# Side-chain swaps in a minibinder against a Kribbella RidA protein

The target is a RidA family protein from Kribbella, and the sequence used may be one domain of it.

Target sequence: MTIERSNPDGLHATPGYHHVTRVQADTLIYLAGQCPLQASGELAAGGLQGQTAQVIANILTALKSAGATPDNVVRTVIYVASSDRDELGAVWTQLNESPLAPAFTTASTLLGVAQLGFTGQLVEIDVTAAL

Starting minibinder, 69 residues: DSEERELMVELYLLAREYDLAILTVKRETEDGIKVIIVIFTDDPVELEIDDMTYDEIYDAVEEILKELQ

This is the structural model for those sequences.
Amino acid sequence: MTIERSNPDGLHATPGYHHVTRVQADTLIYLAGQCPLQASGELAAGGLQGQTAQVIANILTALKSAGATPDNVVRTVIYVASSDRDELGAVWTQLNESPLAPAFTTASTLLGVAQLGFTGQLVEIDVTAAL
Amino acid sequence: DSEERELMVELYLLAREYDLAILTVKRETEDGIKVIIVIFTDDPVELEIDDMTYDEIYDAVEEILKELQ
């Protein structure tokens, strides 16, 4: 299994992710979009910051259950229910300062969206891993 | 630091067993920059960890989580 992360000449500098992730692996692991819900089904407290912390924990749990680590992540899409770029940046910073940080060195997309699916939901993250 | 990252993974997973989330922040205080674990409830609980060992941090977080149940 190989995962190669690169930034080709001629593409802009990035804040930690890589433009290209090349994968040769036996298994692809798709996580459902991870939402800031507790195991009970309740929305995590603490607004965007607390919800992002909950999504991090949920991703770590799901990766562990699949036999993967954050280093095995090959794709992320980060959705933030906000029109404020400072909030998008704060989510990016929180992810990169968390134990999930290696996951965000891969090919990644960060979007502000109008709404997410659960009432009060401010963040959701799609993750794909490879083994 | 891989040991610090592994500790943080363990703490995130531990908090999840109590249906809670945590975050580590650096915060400037009167005594300089402190490293703080924030445990998210409606009224977040904070723990300063600068002078604590890995085992002390884990035990302290676990105790707080039990109290919050």

The site centres on the target helix spanning Q49 to K64. Around it lie the helical residues P70, D71, Q94, E97 and P102, and the loop residues Q38, A45, G46, S98 and P99. Nothing here is measured; every structure and every outcome is computed. Each trial starts from the best design so far, called the parent sequence, and is compared with it.

## Trial 1: L23M

If the binder is edited by L23M, it is predicted to bind far more strongly. The starting design has no reliable placement on the target, whereas M23, on the binder's first strand, lies against target Q49 and Q94. Methionine is unbranched and flexible, so it may fit between these glutamines more easily than leucine. This design becomes the parent sequence.

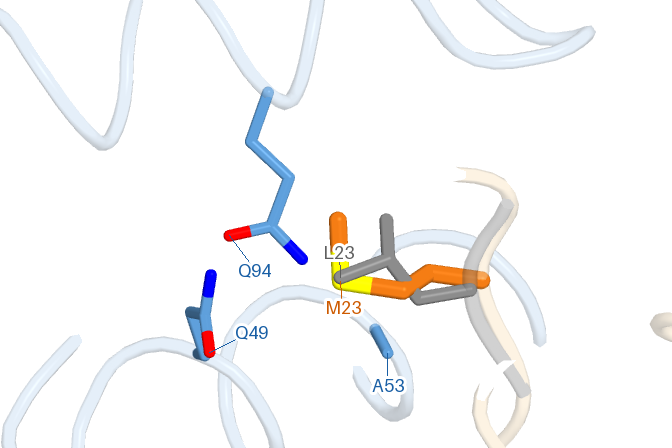
L23M beside target Q49, A53 and Q94, with the old side chain gray, the new one orange and target residues blue. Only one of the repeated predictions is pictured each time, with dashes for its possible hydrogen bonds; the text goes by what most predictions agree on, which may be fewer bonds.

## Trial 2: V9F and M23N

Entry V9F with M23N, predicted effect: strongly unfavorable for binding. In the binder's first helix, position 9 trades target P99 for L60. The shorter N23 keeps target Q94 but loses Q49. Binder D19 gains hydrogen bonds to target S40, while binder L13 and R16 lose packing around target L60 and T61. The bulky phenylalanine may displace the helix, but the swaps cannot be judged separately.

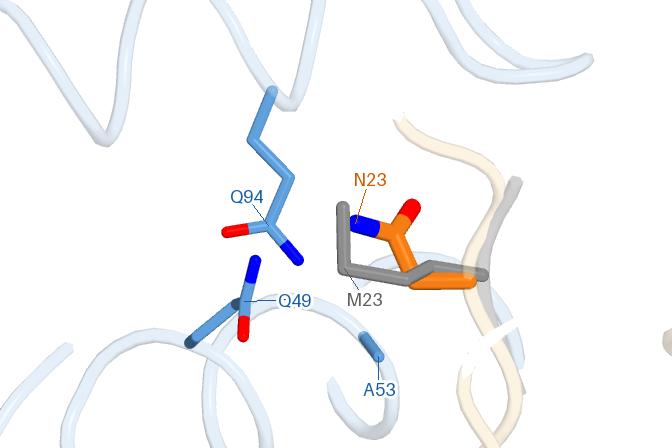
M23N beside target Q49, A53 and Q94.

## Trial 3: R16N and F40Y

Swap set R16N and F40Y, predicted standing against the parent sequence: far below it. Binder helix position 16 leaves target T61 to touch A57 and hydrogen-bond to Q54. In a binder loop, Y40 keeps the phenylalanine's packing against target Q49, G50 and A53 and adds a hydrogen bond to Q49. New hydrogen bonds do not guarantee a gain, perhaps because polar groups must shed water to form them.

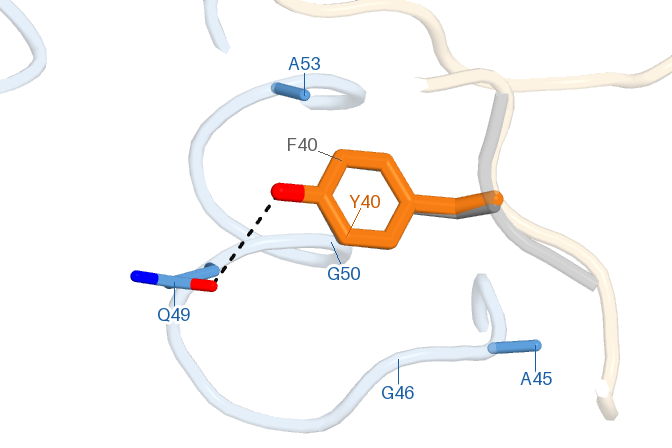
F40Y beside target Q49, G50 and A53.

## Trial 4: F40Y

With F40Y alone, the binder is expected to bind far less strongly. F40 rests on target Q49, G50 and A53, but the tyrosine variant cannot be placed reliably. The added hydroxyl is therefore enough for a large loss. Glycine and alanine make a shallow surface that plausibly suits a plain nonpolar ring.

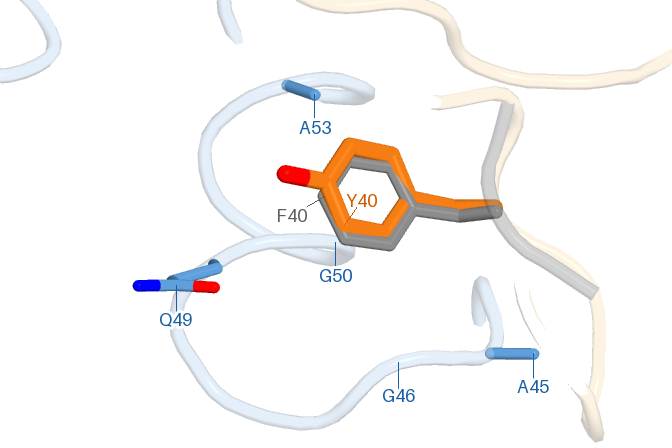
F40Y near target A45, G46, Q49, G50 and A53.

## Trial 5: D19T and T41L

Entry D19T with T41L, computed effect: unfavorable for binding. Both positions lie in binder loops. T19 retains the backbone hydrogen bond to target Q38 but loses the aspartate's packing against it. T41 only grazes target A45, and L41 only grazes A45 and G46. Either the lost packing or a leucine with little to bury against could be responsible.

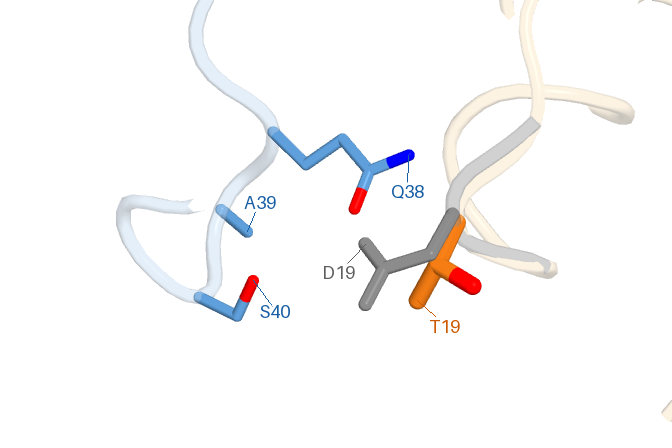
D19T beside target Q38, A39 and S40.

## Trial 6: R5N and A21L

The set R5N and A21L is predicted to underperform the parent sequence by a wide margin. On the binder helix, N5 stays against target P99 and hydrogen-bonds to its backbone, but loses P102. In the binder loop, L21 meets target A53 and Q54, as alanine does. New contacts form with target K64, E97 and the A57 backbone, yet binder Y12 leaves target A57 and binder D19 leaves target Q38. The larger leucine may act as a wedge, though it is not tested alone.

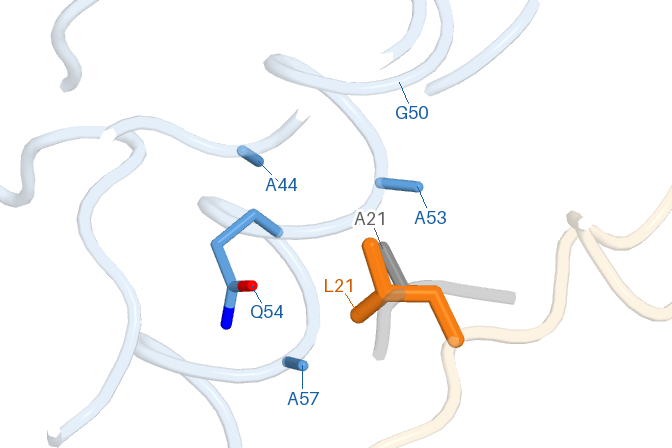
A21L beside target A53, Q54 and A57.

## Trial 7: M23S and F40L

If the binder takes M23S and F40L, its modelled binding is far weaker. S23 hydrogen-bonds to target Q49 in place of methionine's packing against Q49 and Q94. L40 keeps target Q49 and G50 but loses A53. Shrinking both side chains probably leaves this patch poorly covered, and a new salt bridge from binder R5 to target D71 does not compensate.

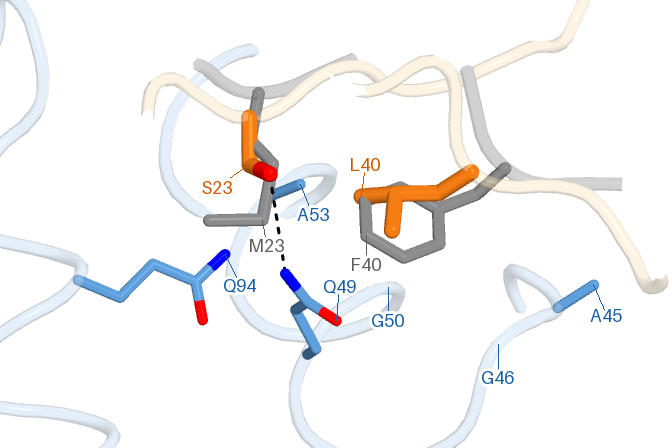
F40L and M23S beside target Q49, G50, A53 and Q94.

## Trial 8: Y12W and D42N

Entry Y12W with D42N, predicted effect: strongly unfavorable for binding. In the parent sequence, helix residue Y12 sits among target I56, A57, L60 and P99, while binder loop residue D42 just brushes target A45. The variant has no dependable binding arrangement. Crowding by tryptophan is a plausible cause, although D42N may contribute.

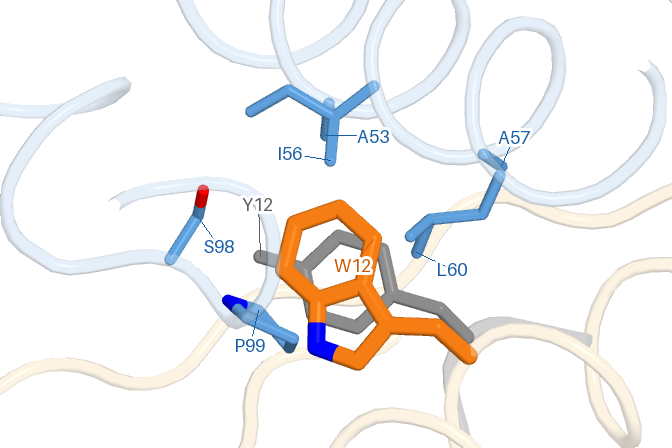
Y12W beside target I56, A57, L60 and P99.

## Trial 9: F40H

Swap F40H, predicted standing against the parent sequence: far below it. Where phenylalanine covers target Q49, G50 and A53, histidine gives no trustworthy model of the complex. Its ring is smaller and more polar, which suggests that being aromatic is not enough here.

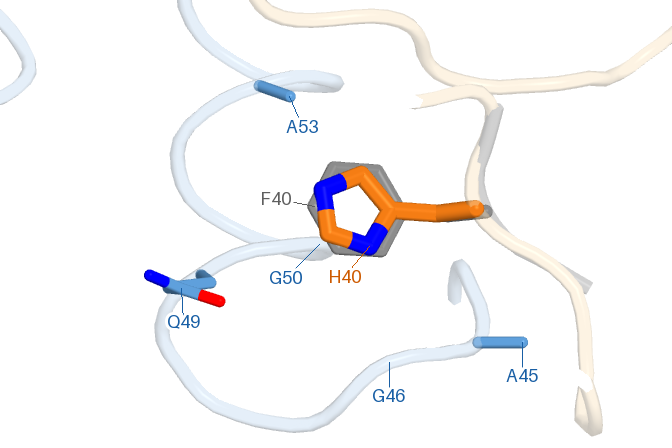
F40H beside target Q49, G50 and A53.

## Trial 10: L13I

If edited by L13I, the binder is predicted to bind about as strongly. Helix residue L13 presses against target L60 and T61, whereas isoleucine only skims these and K64. The position seems to tolerate looser contact from a similar hydrophobic side chain. The parent sequence keeps leucine.

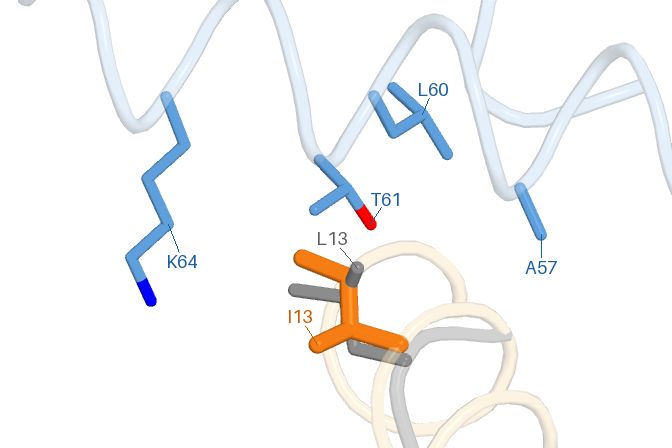
L13I beside target L60, T61 and K64.

## Trial 11: A21I and F40L

Entry A21I with F40L, computed effect: strongly unfavorable for binding. Binder position 21 moves from target A53 and Q54 to A44. L40 replaces the ring's firm packing with glancing contact at target A45, G46 and G50. Binder T24 gains a hydrogen bond to the target E97 backbone, but binder D19 loses its bond to target Q38, and binder M23 leaves target Q94. The binder appears to shift, and either swap could drive that.

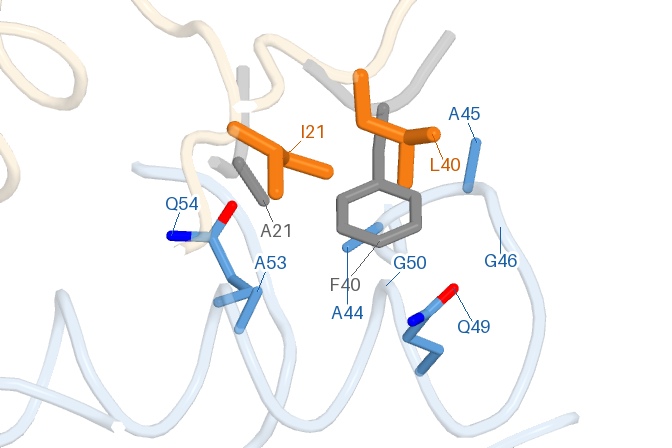
A21I and F40L beside target A44, G50, A53 and Q54.

## Trial 12: R5W

Swap R5W, predicted standing against the parent sequence: roughly level. Arginine lies against target P99 and P102. Tryptophan lies against target P70 and P99 and hydrogen-bonds to the P99 backbone. Proline rings can accommodate either an aromatic face or arginine's aliphatic stem, which may explain the even trade. The swap is not kept.

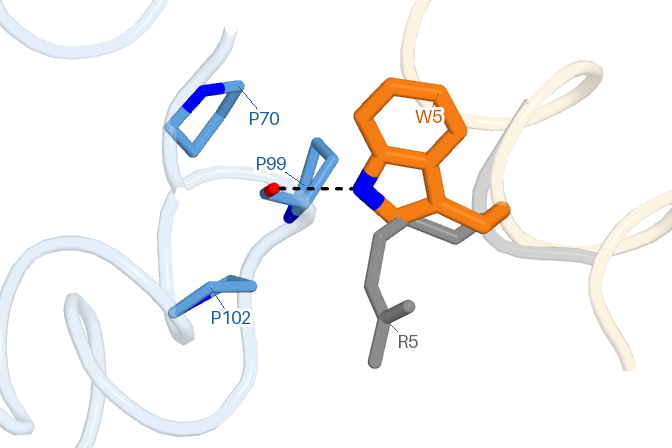
R5W beside target P70, P99 and P102.

## Trial 13: D19G and V25E

If the binder takes D19G and V25E, it is predicted to bind more strongly. G19 gives up packing against target Q38 but keeps the backbone hydrogen bond, which needs no side chain. On the binder's first strand, V25 has no lasting target contact and E25 only brushes target Q49. These contacts do not explain the gain, although glycine might relax the loop. Both swaps enter the parent sequence.

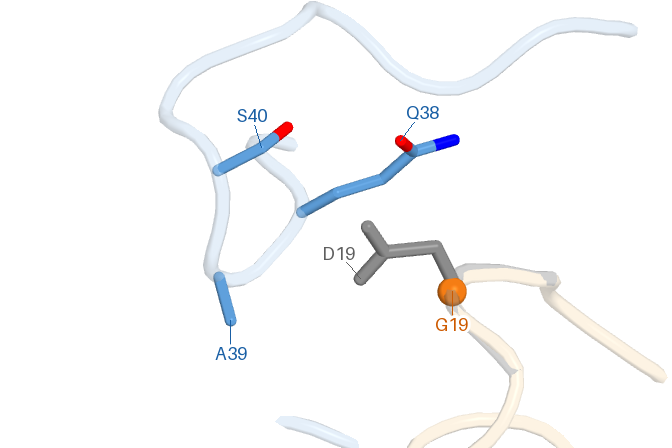
D19G beside target Q38, A39 and S40.

## Trial 14: R5K and R16N

Entry R5K with R16N, predicted effect: about neutral for binding. K5 touches target P99 and P102 more lightly than arginine. In the current parent sequence, R16 lies along target A57 and T61 and hydrogen-bonds to N58 and T61. N16 keeps target A57 and bonds to Q54 instead, so this polar stretch seems to offer alternative partners. Neither swap is carried forward.

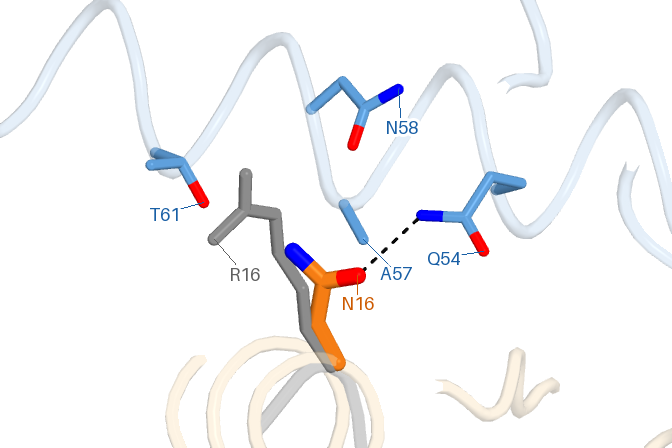
R16N beside target Q54, A57, N58 and T61.

## Trial 15: L13D and F40Y

The set L13D and F40Y is computed to fall far short of the parent sequence. Beforehand, binder L13 covers target L60 and T61, and binder F40 covers target G46, Q49, G50 and A53. Afterwards, no reliable placement emerges. A charge beside target L60 is probably costly, but F40Y alone causes a large loss in trial 4, so the aspartate's share is unknown.

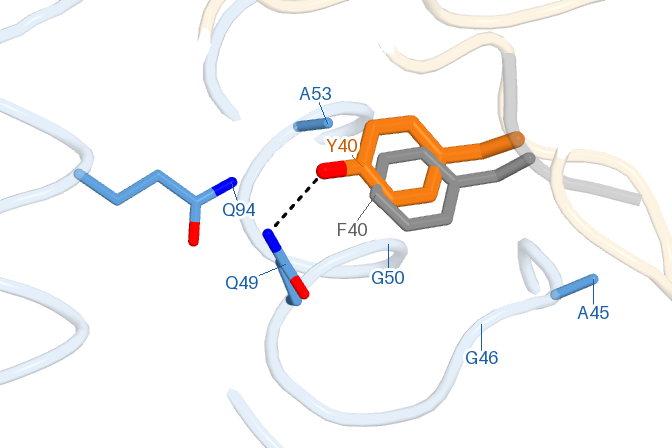
F40Y beside target G46, Q49, G50 and A53.

## Trial 16: V9I and I22L

With V9I and I22L, the binder is expected to bind more strongly. I9 keeps valine's contact with target P99 and also reaches L60. Binder strand position 22 only grazes target A53 before and after, and binder R5 gains a salt bridge to target D71. Isoleucine's extra carbon plausibly fills a hydrophobic gap, but neither swap is isolated. Both join the parent sequence.

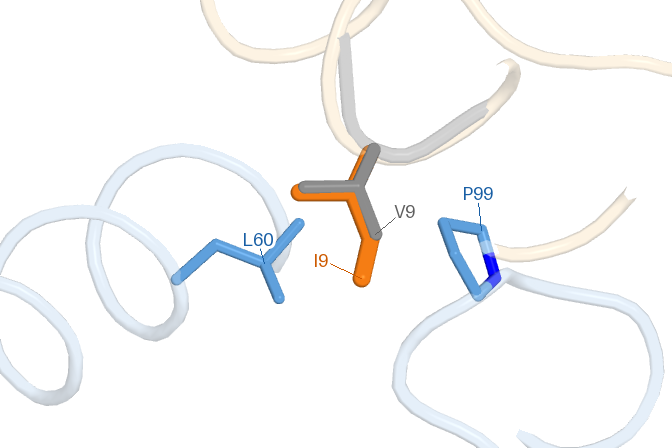
V9I beside target L60 and P99.

## Trial 17: F40N

Entry F40N, predicted effect: unfavorable for binding. The small, polar asparagine gives up target Q49, G50 and A53 and finds no stable partner. Binder Y12, G19 and A21 also lose their contacts with target A57, Q38 and A53, respectively. Binder T24 and T41 pick up target E97 and G46, without making up the loss. The phenyl ring seems to help seat the wider interface.

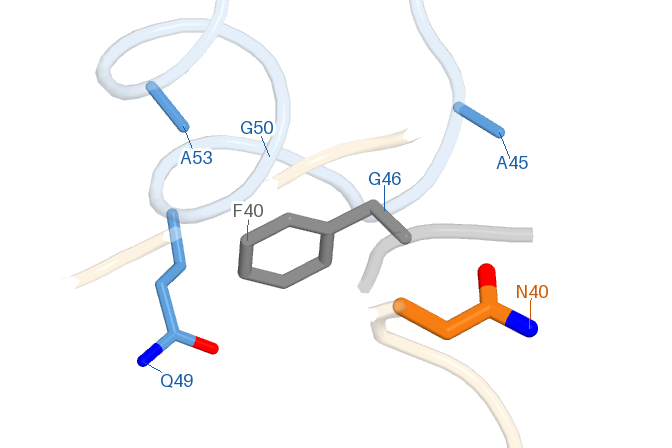
F40N beside target Q49, G50 and A53.

## Trial 18: Y12L and F40T

Swap set Y12L and F40T, predicted standing against the parent sequence: far below it. L12 holds target L60 and P99 but loses I56 and A57, and T40 retains only target G50. Binder R16 also leaves target A57, while binder D42 gains a hydrogen bond to the target G46 backbone. The smaller side chains probably cannot cover the helix as the rings do.

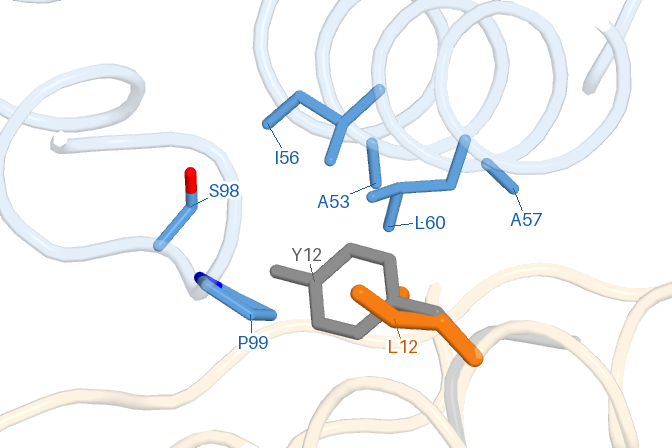
Y12L beside target I56, A57, L60 and P99.

## Trial 19: E28Q

If edited by E28Q, the binder is predicted to bind about as strongly. This first-strand position makes no persistent target contact as either residue, consistent with its charge mattering little. The swap is not kept.

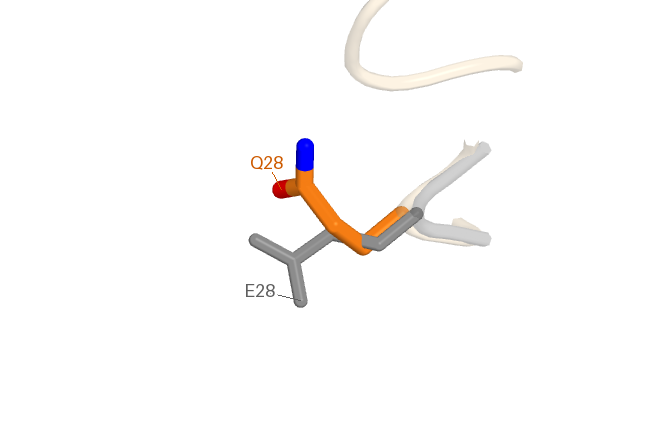
E28Q, with no target residue near enough to draw.

## The final design

The best design comes from trial 16 and carries V9I, D19G, I22L, L23M and V25E. It is predicted to bind far better than the start, with a confidently modelled interface.

Final sequence: DSEERELMIELYLLAREYGLALMTEKRETEDGIKVIIVIFTDDPVELEIDDMTYDEIYDAVEEILKELQ

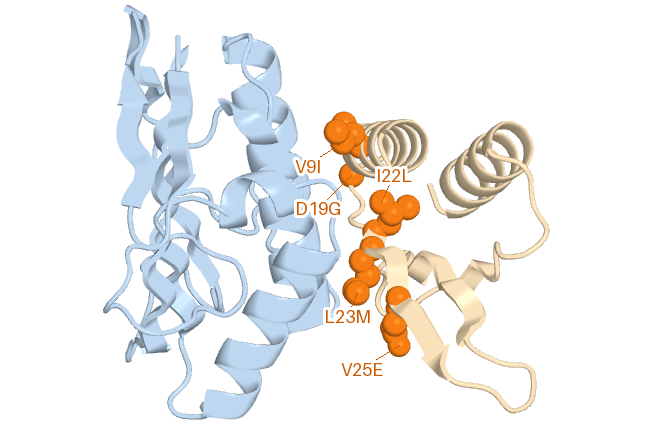
The final complex, with the target pale blue, the binder pale orange and side chains that differ from the start as orange spheres.

## What this target wants from a binder

The predictions favor closely fitted, mostly nonpolar side chains along the target helix. At one end, they favor binder F40 over target Q49, G50 and A53, and a flexible methionine at binder position 23 against target Q49 and Q94. Further along, binder Y12 spans target I56, A57, L60 and P99, supported by the hydrophobic binder residues M8, I9 and L13.

In the binder loop, the favored design has a small A21 against target A53 and Q54, and a backbone hydrogen bond from G19 to target Q38. Binder R5 and R16 add polar contacts but allow some variation: tryptophan at 5, or lysine at 5 with asparagine at 16, leaves predicted binding about level.

The predictions argue most directly against tyrosine, histidine or asparagine at binder position 40, and against leucine at 23. On the weaker evidence of paired swaps, they also disfavor short polar residues at 23, larger residues at 21, phenylalanine at 9, aspartate at 13, and tryptophan or leucine at 12. Across the centre of the interface, they favor preserving packing over trading it for a new hydrogen bond.